# Mutating an antibody Fv against a Vibrionaceae DNA repair protein

The target was a DNA repair protein from Vibrionaceae, or possibly one domain of it.

Target sequence: MSEDKTLYSGFEPQMTLDDLMNSQCTLPLSDPDYLSPTPEQIKWLRVYLGLSQAKLGYFLGKTVSPKGCSIVRKWETASDKKEHREIDANAWRRMLYAANLASPEDDIKQVR

Starting Fv, with each chain numbered sequentially: VH: QITLKESGPTLVKPTQTLTLTCTVSGFSVTNFGVHWIRQPPGKALEWLGVIEDDDDKDYNAAFMSRLTITKDNSKNQVVLTMNNMDPVDTATYYCARSYIRRNFFYYWGQGTLVTVSS VL: DIQMTQSPSSLSASVGDRVTITCKASQDISNKLAWYQQKPGKAPKLLIMDASTRATGVPDRFSGSGYGTDFTFTISSLQPEDIATYFCQQYYSTPFTFGQGTKLEIK

The predicted pose of the binder on its target:
């Protein structure tokens, strides 16, 4: 970034596993403090799983075309863009299960 | 960067009260619970208790009669008070934090050795 | 209280060896077990969470397995920097309890 241009056009810090593990998006869906993941968190976890957007779409049972999975692309689009779409909580939770960052057993226990 | 640091006296006489302060940085004690854990020399770690983000407390029953954990949200500090110290309470005392709503300890203070002797 | 019993209490091995340490819980703790490394004068360092998931920055040679009461920690190829005491922790129920540790030395 040139120093003589807008100073708020800065570099966003790289996300780590620690950042995700401290985020409210890893709380069970039954936790009142649960918050939906950001586009950056969704992309980070998809890359962590080793999946392309198309393969993530396949894994989640979404429509996939030769151009890829449009819904996954929209989930990963910045929140201030008109084509952004919020991920459904169950799809996100399934990604966390696949990554071993959440457990169905723990989720059931929390509500018993 | 998340840090925790224990401070307080390093020598305490038997029957006296120990007060240790955990000063944290990089997070707020209103958002994460802080645990106290000690390690007697050459022995296993012992979990003492926790004060949660919402001020709920849970103490190890073995210490509960003489243990109090409090916090000062404005100073971002958690305070351990342990009454009636005995030489067997000689240990390194740690404050620690987990990931959000987890109970294994990723973030640890450096620890402070407290010696209880006459 | 849930007691955690480690085996062996000490272990001597050569660089490159496969090292195995076990931890047994006095009751079923599901997968709620962590493994730590501790070097003298230092705070514990988390290696494994939820019995088998490596913490950030932990090398692939460290692994864990188990469910219920019997848990295993493995170093696939021992390195000189792995000299330390290793111990487990259960977090299934309070009070959270720790194994007594396994002191690992290089011969």
């Amino acid at each position: 970034m040139s120093e003589d241009k807008t100073l708020y056009s800065g570099f966003e810090p790289q996300m780590t596993l620690d950042d995700l593990m401290n985020s409210q998006c890893t709380l069970p869906l039954s936790d009142p403090d649960y918050l939906s993941p950001t586009p950056e968190q969704i992309k980070w976890l998809r890359v962590y799983l080793g999946l392309s957007q198309a393969k993530l779409g396949y894994f989640l049972g979404k429509t996939v075309s030769p151009k890829g999975c449009s819904i996954v692309r929209k989930w990963e689009t910045a929140s201030d863009k008109k084509e952004h779409r919020e991920i459904d909580a169950n799809a996100w939770r399934r990604m966390l299960y696949a990554a071993n960052l959440a457990s169905p057993e723990d989720d059931i226990k929390q509500v018993r | 960067q998340i840090t925790l640091k224990e401070s307080g006296p390093t020598l305490v006489k038997p029957t006296q009260t120990l007060t240790l302060t955990c000063t944290v940085s990089g997070f707020s004690v209103t958002n994460f619970g802080v645990h106290w854990i000690r390690q007697p020399p050459g022995k296993a770690l012992e979990w003492l208790g926790v004060i949660e983000d919402d001020d709920d407390k849970d103490y190890n029953a073995a210490f509960m009669s003489r243990l109090t954990i409090t916090k000062d949200n404005s100073k971002n500090q958690v305070v351990l008070t342990m009454n009636n110290m005995d030489p067997v309470d000689t240990a390194t005392y740690y404050c620690a934090r987990s990931y959000i709503r987890r109970n294994f300890f990723y973030y640890w203070g450096q620890g402070t050795l407290v010696t209880v002797s006459s | 209280d849930i007691q955690m019993t480690q085996s062996p209490s000490s272990l001597s091995a050569s660089v490159g060896d496969r090292v195995t340490i076990t931890c047994k819980a006095s009751q079923d703790i599901s997968n709620k077990l962590a493994w730590y490394q501790q070097k003298p004068g230092k705070a514990p360092k988390l290696l494994i969470m939820d019995a088998s998931t490596r913490a950030t920055g932990v090398p692939d040679r460290f692994s864990g397995s188990g469910y219920g009461t019997d848990f295993t920690f493995t170093i696939s190829s021992l390195q000189p920097e792995d000299i330390a005491t290793y111990f487990c922790q259960q977090y299934y129920s309070t009070p959270f309890t720790f194994g007594q540790g396994t002191k690992l030395e290089i011969k």

All structures here were modelled rather than measured, so every effect on binding is a prediction.

## CDR-H3 and CDR-L1

The first trial combined heavy tyrosine 106 to alanine with light serine 30 to tyrosine, which helped predicted binding. In CDR-H3, heavy Tyr106 had touched and hydrogen-bonded to target Asp18. Alanine made no lasting contact, but heavy Tyr107 picked up a bond to that aspartate, while light Thr56 and Thr53 gained bonds to the backbones of target Asp18 and Asn100, respectively. In CDR-L1, light Tyr30 lay against target Glu105, to which the serine had hydrogen-bonded. Neither mutation could be credited alone, and both entered the incumbent, the best design so far.

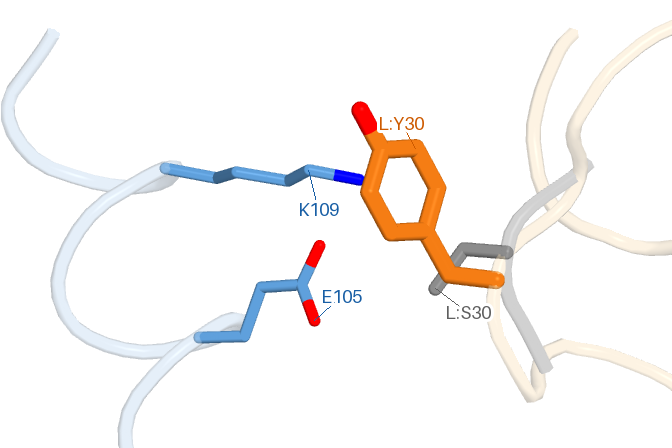
Light serine 30 to tyrosine near target Glu105 and Lys109, with the old side chain gray, the new one orange and target residues blue. Throughout, dashed lines are the polar contacts of just the one model drawn; the description keeps to bonds found in a majority of the models.

In the second trial, the heavy tyrosine 99 to threonine form was predicted to grip the target far less tightly. From CDR-H3, the tyrosine had hydrogen-bonded to target Asp18 and rested against both Asp18 and Met21, a helical turn apart. The variant could not be placed reliably on the target. Threonine keeps a hydroxyl, but probably lacked the reach and surface of the ring.

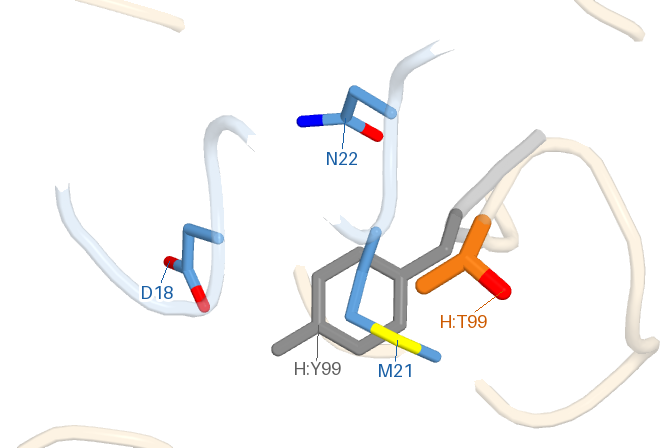
Heavy tyrosine 99 to threonine, overlaid on the earlier pose, with target Asp18, Met21 and Asn22.

Had the third trial's heavy arginine 101 to tyrosine been adopted, the expected hold would have been much weaker. This CDR-H3 arginine had lain along target Leu27 and formed salt bridges with target Asp31 and Asp33. No dependable complex emerged with tyrosine, plausibly because a neutral ring cannot offer an acidic loop a complementary charge.

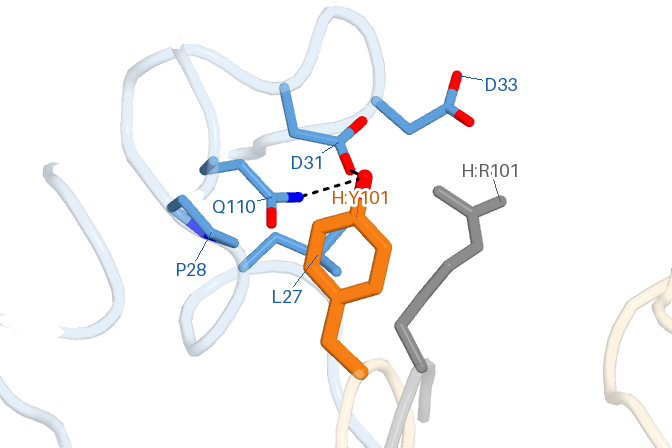
Heavy arginine 101 to tyrosine, with target Leu27, Asp31 and Asp33.

## The heavy-chain loops and CDR-L2

The fourth trial evaluated heavy aspartate 53 to tryptophan, which improved computed binding and joined the incumbent. Neither residue at this CDR-H2 position made a persistent target contact, and light Thr53 lost its bond to the backbone of target Asn100, so the contacts did not explain the gain. Removing a negative charge in the neighbourhood of target Asp33 may have helped, but that is conjecture.

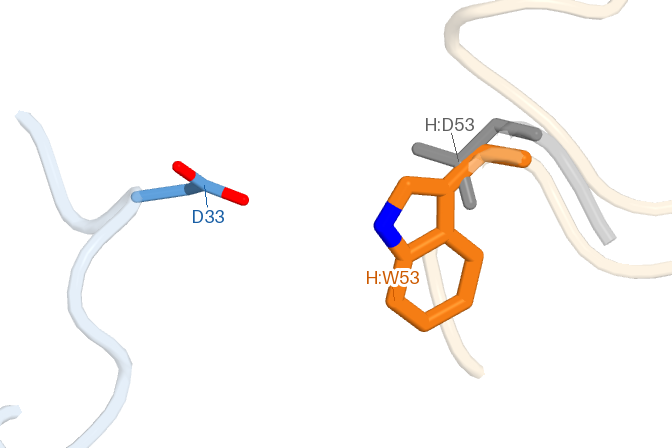
Heavy aspartate 53 to tryptophan, with target Asp33.

The fifth trial's variant, carrying heavy phenylalanine 32 to asparagine and light alanine 55 to tryptophan, had a far looser predicted grip. In CDR-H1, heavy Asn32 hydrogen-bonded to target Asn22, against which the phenylalanine had rested. In CDR-L2, light Ala55 had only grazed target Leu17, whereas tryptophan pressed on target Met21.

The binder also shifted. Heavy Arg97 left target Asn22 for a salt bridge with target Asp18, while heavy Tyr99 and the backbone of heavy Asn31 picked up contacts with that asparagine. Heavy Ile100 lost its backbone hydrogen bond with target Met21 and its contact with target Ser23. The new contacts apparently did not repay this disturbance of CDR-H3, which either mutation could have caused.

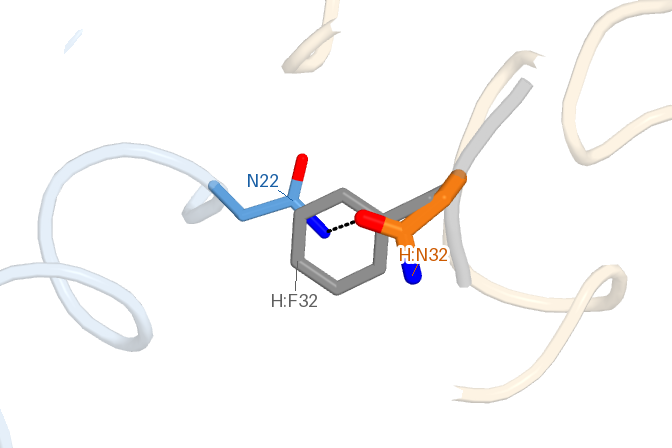
Heavy phenylalanine 32 to asparagine beside target Asn22, with the old binder overlaid on the new pose.

Adopting the sixth trial's heavy phenylalanine 32 to tyrosine and heavy tyrosine 107 to arginine would have greatly weakened the modelled hold. Heavy Tyr32 still rested on target Asn22. In CDR-H3, heavy Arg107 formed a salt bridge with target Asp18, replacing the tyrosine's hydrogen bonds to both Asp18 and Asn22. The surrounding contacts rearranged as in the fifth trial, including the losses at heavy Ile100. Both trials altered heavy Phe32, which made it a suspect, but neither isolated it.

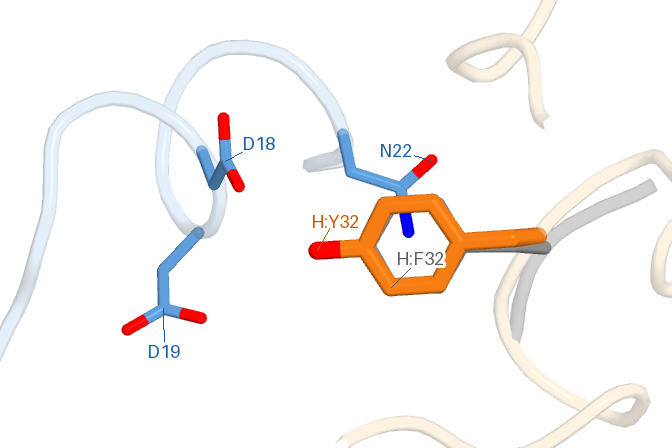
Heavy phenylalanine 32 to tyrosine near target Asp18, Asp19 and Asn22, with the old binder overlaid on the new pose.

Binding was computed in the seventh trial for heavy tyrosine 99 to alanine, which hurt it severely. The variant found no well-defined position on the target. A methyl group presumably could neither cover target Met21 nor replace the hydrogen bond to target Asp18.

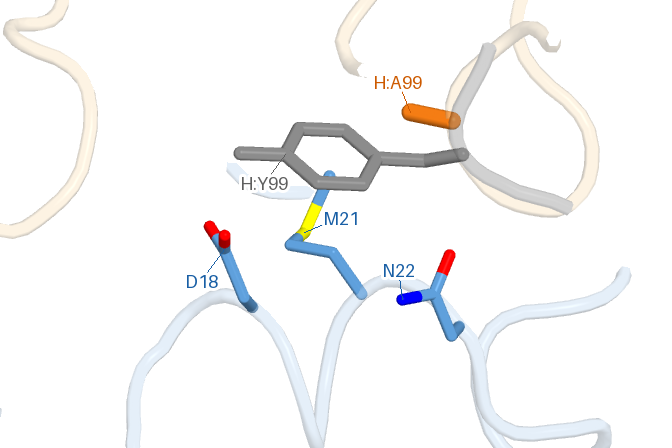
Heavy tyrosine 99 to alanine, overlaid on the earlier pose, with target Asp18, Met21 and Asn22.

With heavy isoleucine 100 to aspartate and light alanine 55 to phenylalanine, the eighth trial's binder was predicted to grip much less tightly. Besides its backbone bond, heavy Ile100 had nestled among target Asn22, Ser23, Gln24 and Leu27. The new complex was too uncertain to read. Burying a carboxylate there could have been costly, as could crowding a ring in near target Leu17.

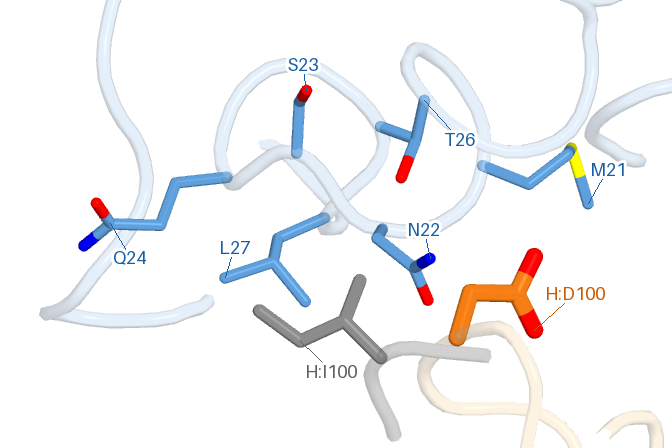
Heavy isoleucine 100 to aspartate, overlaid on the earlier pose, with target Met21, Asn22, Ser23, Gln24 and Leu27.

## CDR-L2 and the adjoining framework

With the ninth trial's light aspartate 50 to asparagine in place, the target was expected to be held far more tightly. The CDR-L2 aspartate had only brushed target Asn100. Asparagine hydrogen-bonded to that residue's backbone and also engaged it through its own backbone. Around it, light Asn31 and Ser52 gained bonds to target Asn100, and light Lys32 gained one to target Ser103.

An amide is about the size of a carboxylate, but it is neutral and can donate a hydrogen bond to a backbone carbonyl. That difference probably let the light chain settle against this target loop. The mutation was carried forward.

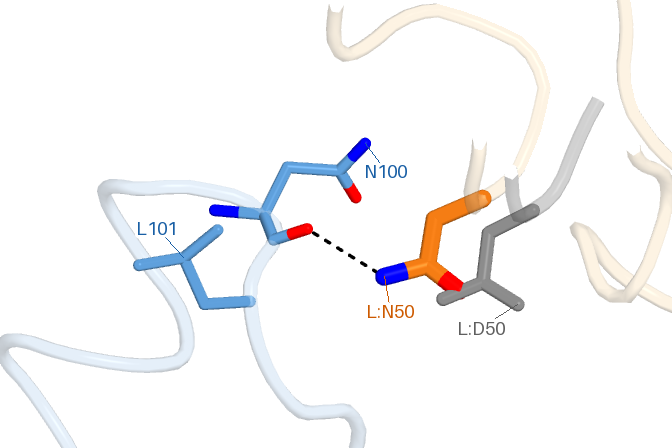
Light aspartate 50 to asparagine, with target Asn100 and Leu101.

The tenth trial assessed light methionine 49 to tyrosine, which neither helped nor hurt predicted binding appreciably. This framework methionine had touched target Leu17 and Met21, and tyrosine kept only the latter. Light Thr56 gained packing against target Asp18, while heavy Tyr107 lost its bond to it. The changes may have roughly cancelled, and the incumbent kept methionine.

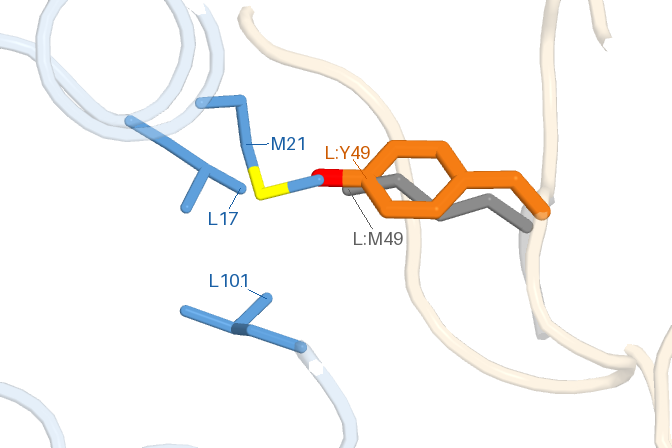
Light methionine 49 to tyrosine, with target Leu17, Met21 and Leu101.

## CDR-H3 and the light-chain loops

In the eleventh trial, the heavy tyrosine 99 to tryptophan form was predicted to grip less tightly. Tryptophan preserved the hydrogen bond to target Asp18 and the packing against Asp18 and Met21, and also reached target Leu17. However, light Met49 lost touch with target Leu17 and Met21, and heavy Arg102 traded its bond to the backbone of target Leu101 for bonds to target Thr26. The larger ring seemed to gain its contact at its neighbours' expense.

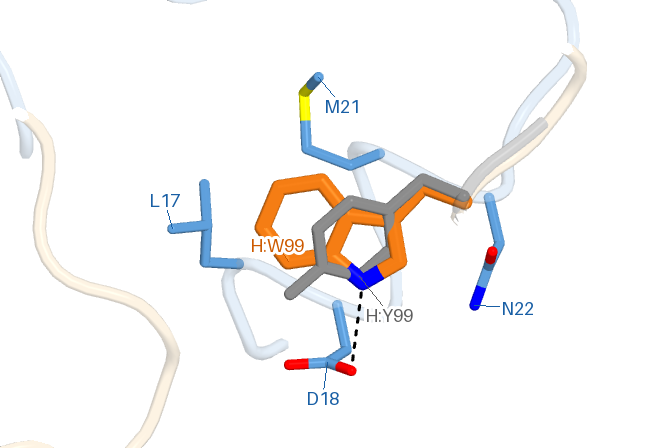
Heavy tyrosine 99 to tryptophan, with target Leu17, Asp18 and Met21.

Had heavy phenylalanine 104 to tyrosine and light asparagine 50 to tyrosine been adopted from the twelfth trial, the predicted hold would have been far weaker. Heavy Phe104, in CDR-H3, had scarcely reached target Met21, while light Asn50 had sat within the bonds around target Asn100. The variant gave no trustworthy arrangement. A bulky ring may have disrupted that network, though the added hydroxyl on the heavy chain could also have mattered.

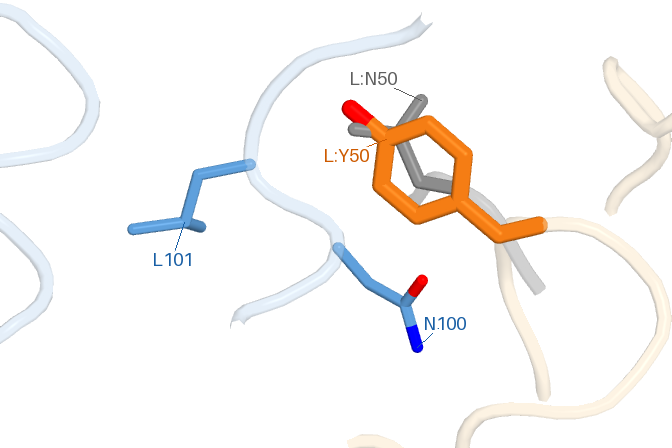
Light asparagine 50 to tyrosine, with target Asn100 and Leu101.

The thirteenth trial tested heavy isoleucine 100 to alanine, which sharply reduced computed binding. Alanine retained the backbone bond with target Met21 and the contact with Asn22, but no longer reached target Ser23, Gln24 or Leu27. Because the backbone bond survived, the loss suggested that the branched, nonpolar side chain mattered in itself.

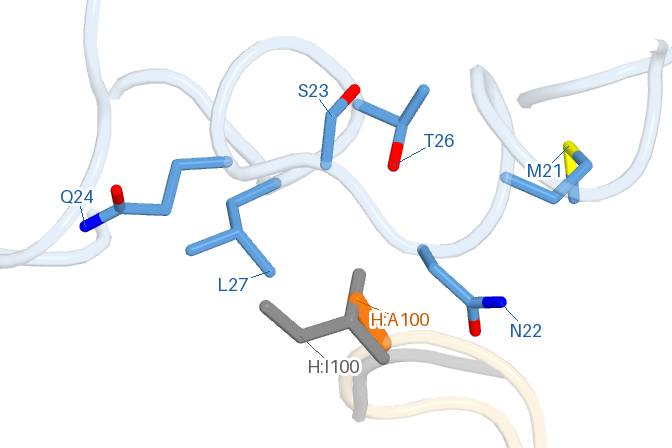
Heavy isoleucine 100 to alanine, with target Met21, Asn22, Ser23, Gln24 and Leu27.

The heavy tyrosine 99 to isoleucine form, in the fourteenth trial, had a much weaker modelled grip. Its placement was unresolved. Although isoleucine is hydrophobic, it has neither a flat face for target Met21 nor a donor for target Asp18, which likely accounted for the loss.

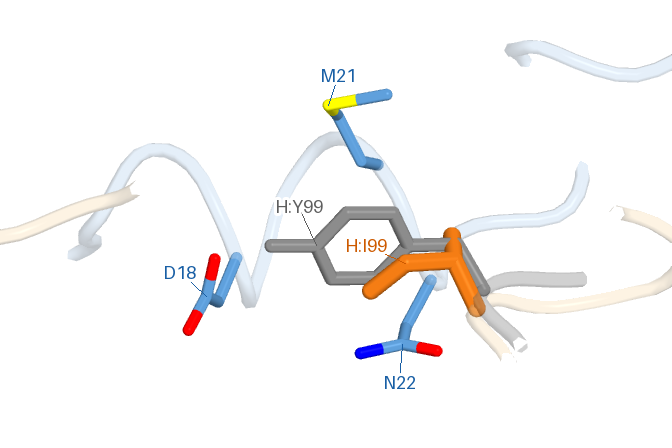
Heavy tyrosine 99 to isoleucine, with target Asp18, Met21 and Asn22.

Taking up the fifteenth trial's heavy tyrosine 99 to leucine would have loosened the predicted hold greatly. Leucine still lay against target Asp18 and Met21, but made no hydrogen bond. Heavy Tyr107 also lost its bond to target Asp18, and heavy Ile100 slipped off target Ser23 and Gln24, although heavy Arg102 gained contact with target Met21. Nonpolar packing alone appeared insufficient.

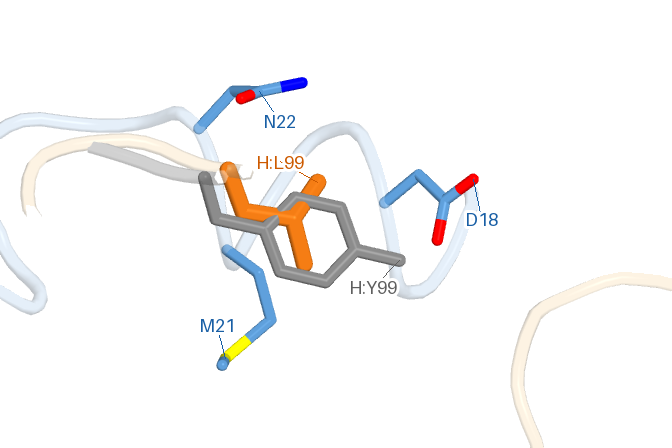
Heavy tyrosine 99 to leucine, with target Asp18, Met21 and Asn22.

Binding was modelled in the sixteenth trial for heavy arginine 101 to threonine, which hurt it badly. Threonine still touched target Leu27, but the salt bridges to target Asp31 and Asp33 were gone. Heavy Phe32 also parted from target Asn22, and heavy Arg102 lost its bond to the backbone of target Leu101. Like the earlier tyrosine, this pointed to a need for a long, positively charged side chain.

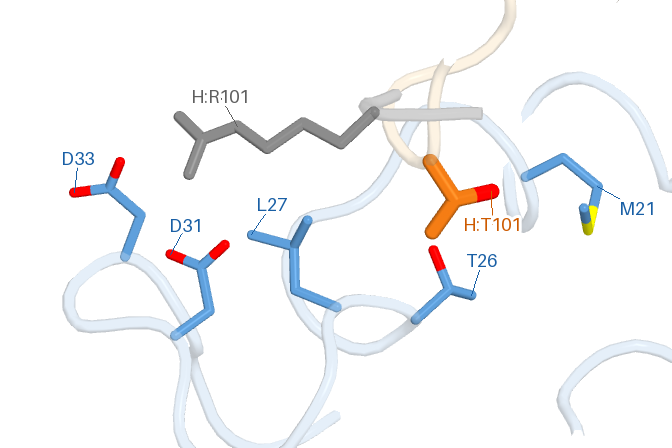
Heavy arginine 101 to threonine, with target Leu27, Asp31 and Asp33.

The seventeenth trial's binder, with heavy tyrosine 99 to arginine and light asparagine 31 to glutamine, was expected to grip far less tightly. No credible binding geometry emerged. Arginine could in principle pair with target Asp18, but may have replaced the ring's packing poorly. In CDR-L1, the longer glutamine may have upset the bond to target Asn100. The two effects could not be separated.

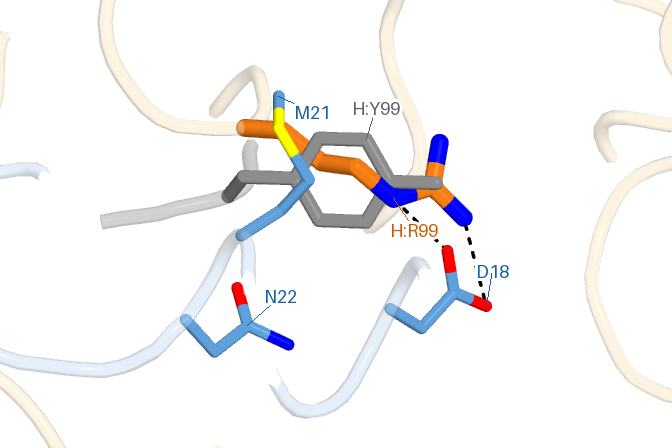
Heavy tyrosine 99 to arginine, with target Asp18, Met21 and Asn22.

Had the eighteenth trial's heavy tyrosine 99 to histidine and light serine 52 to aspartate been kept, the computed hold would have been much weaker. The model left the contacts uncertain. Histidine may have been too short to reach target Asp18 as tyrosine had, while aspartate put a negative charge into CDR-L2 where serine had bonded to target Asn100. Either could have contributed.

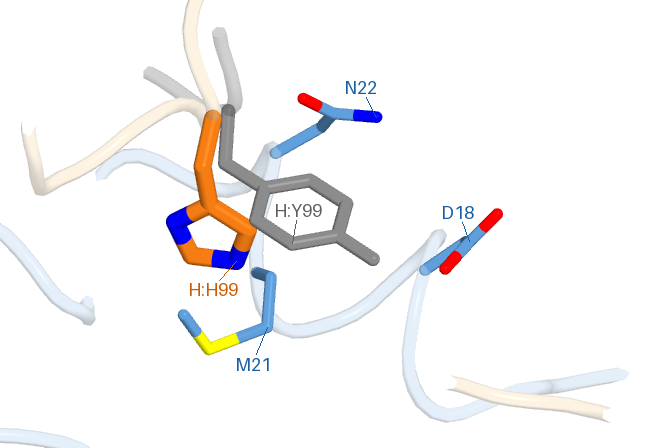
Heavy tyrosine 99 to histidine, overlaid on the earlier pose, with target Asp18, Met21 and Asn22.

## The interface as a whole

The best design was the incumbent from the ninth trial, predicted to bind far better than the start and with a confidently modelled interface. It carried heavy aspartate 53 to tryptophan, heavy tyrosine 106 to alanine, light serine 30 to tyrosine and light aspartate 50 to asparagine.

Final Fv: VH: QITLKESGPTLVKPTQTLTLTCTVSGFSVTNFGVHWIRQPPGKALEWLGVIEWDDDKDYNAAFMSRLTITKDNSKNQVVLTMNNMDPVDTATYYCARSYIRRNFFAYWGQGTLVTVSS VL: DIQMTQSPSSLSASVGDRVTITCKASQDIYNKLAWYQQKPGKAPKLLIMNASTRATGVPDRFSGSGYGTDFTFTISSLQPEDIATYFCQQYYSTPFTFGQGTKLEIK

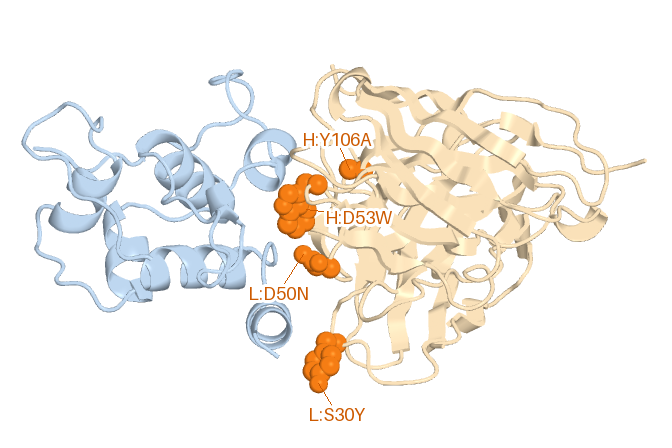
The final complex, with the target pale blue, the binder pale orange and side chains that differ from the start as orange spheres.

The predictions favored an interface carried by CDR-H3. Heavy position 99 needed a tyrosine-sized ring with a hydrogen-bond donor for target Asp18 and Met21, and even tryptophan fell short. Heavy position 100 favored isoleucine's nonpolar bulk against the target stretch from Asn22 to Leu27, and heavy position 101 favored arginine's charge against target Asp31 and Asp33. Heavy Phe32, Arg97 and Tyr107 seemed best left together around target Asn22, though that evidence came only from paired mutations.

On the light chain, the predictions favored a small, neutral amide at position 50, with polar neighbours bonding to target Asn100. They also preferred heavy Trp53, for unclear reasons, and heavy Ala106 together with light Tyr30. They argued against shrinking heavy Tyr99 or Ile100, neutralizing heavy Arg101, or placing an acid at light position 50. More tentatively, they disfavored bulky rings at light positions 50 and 55, and new contacts that displaced established ones.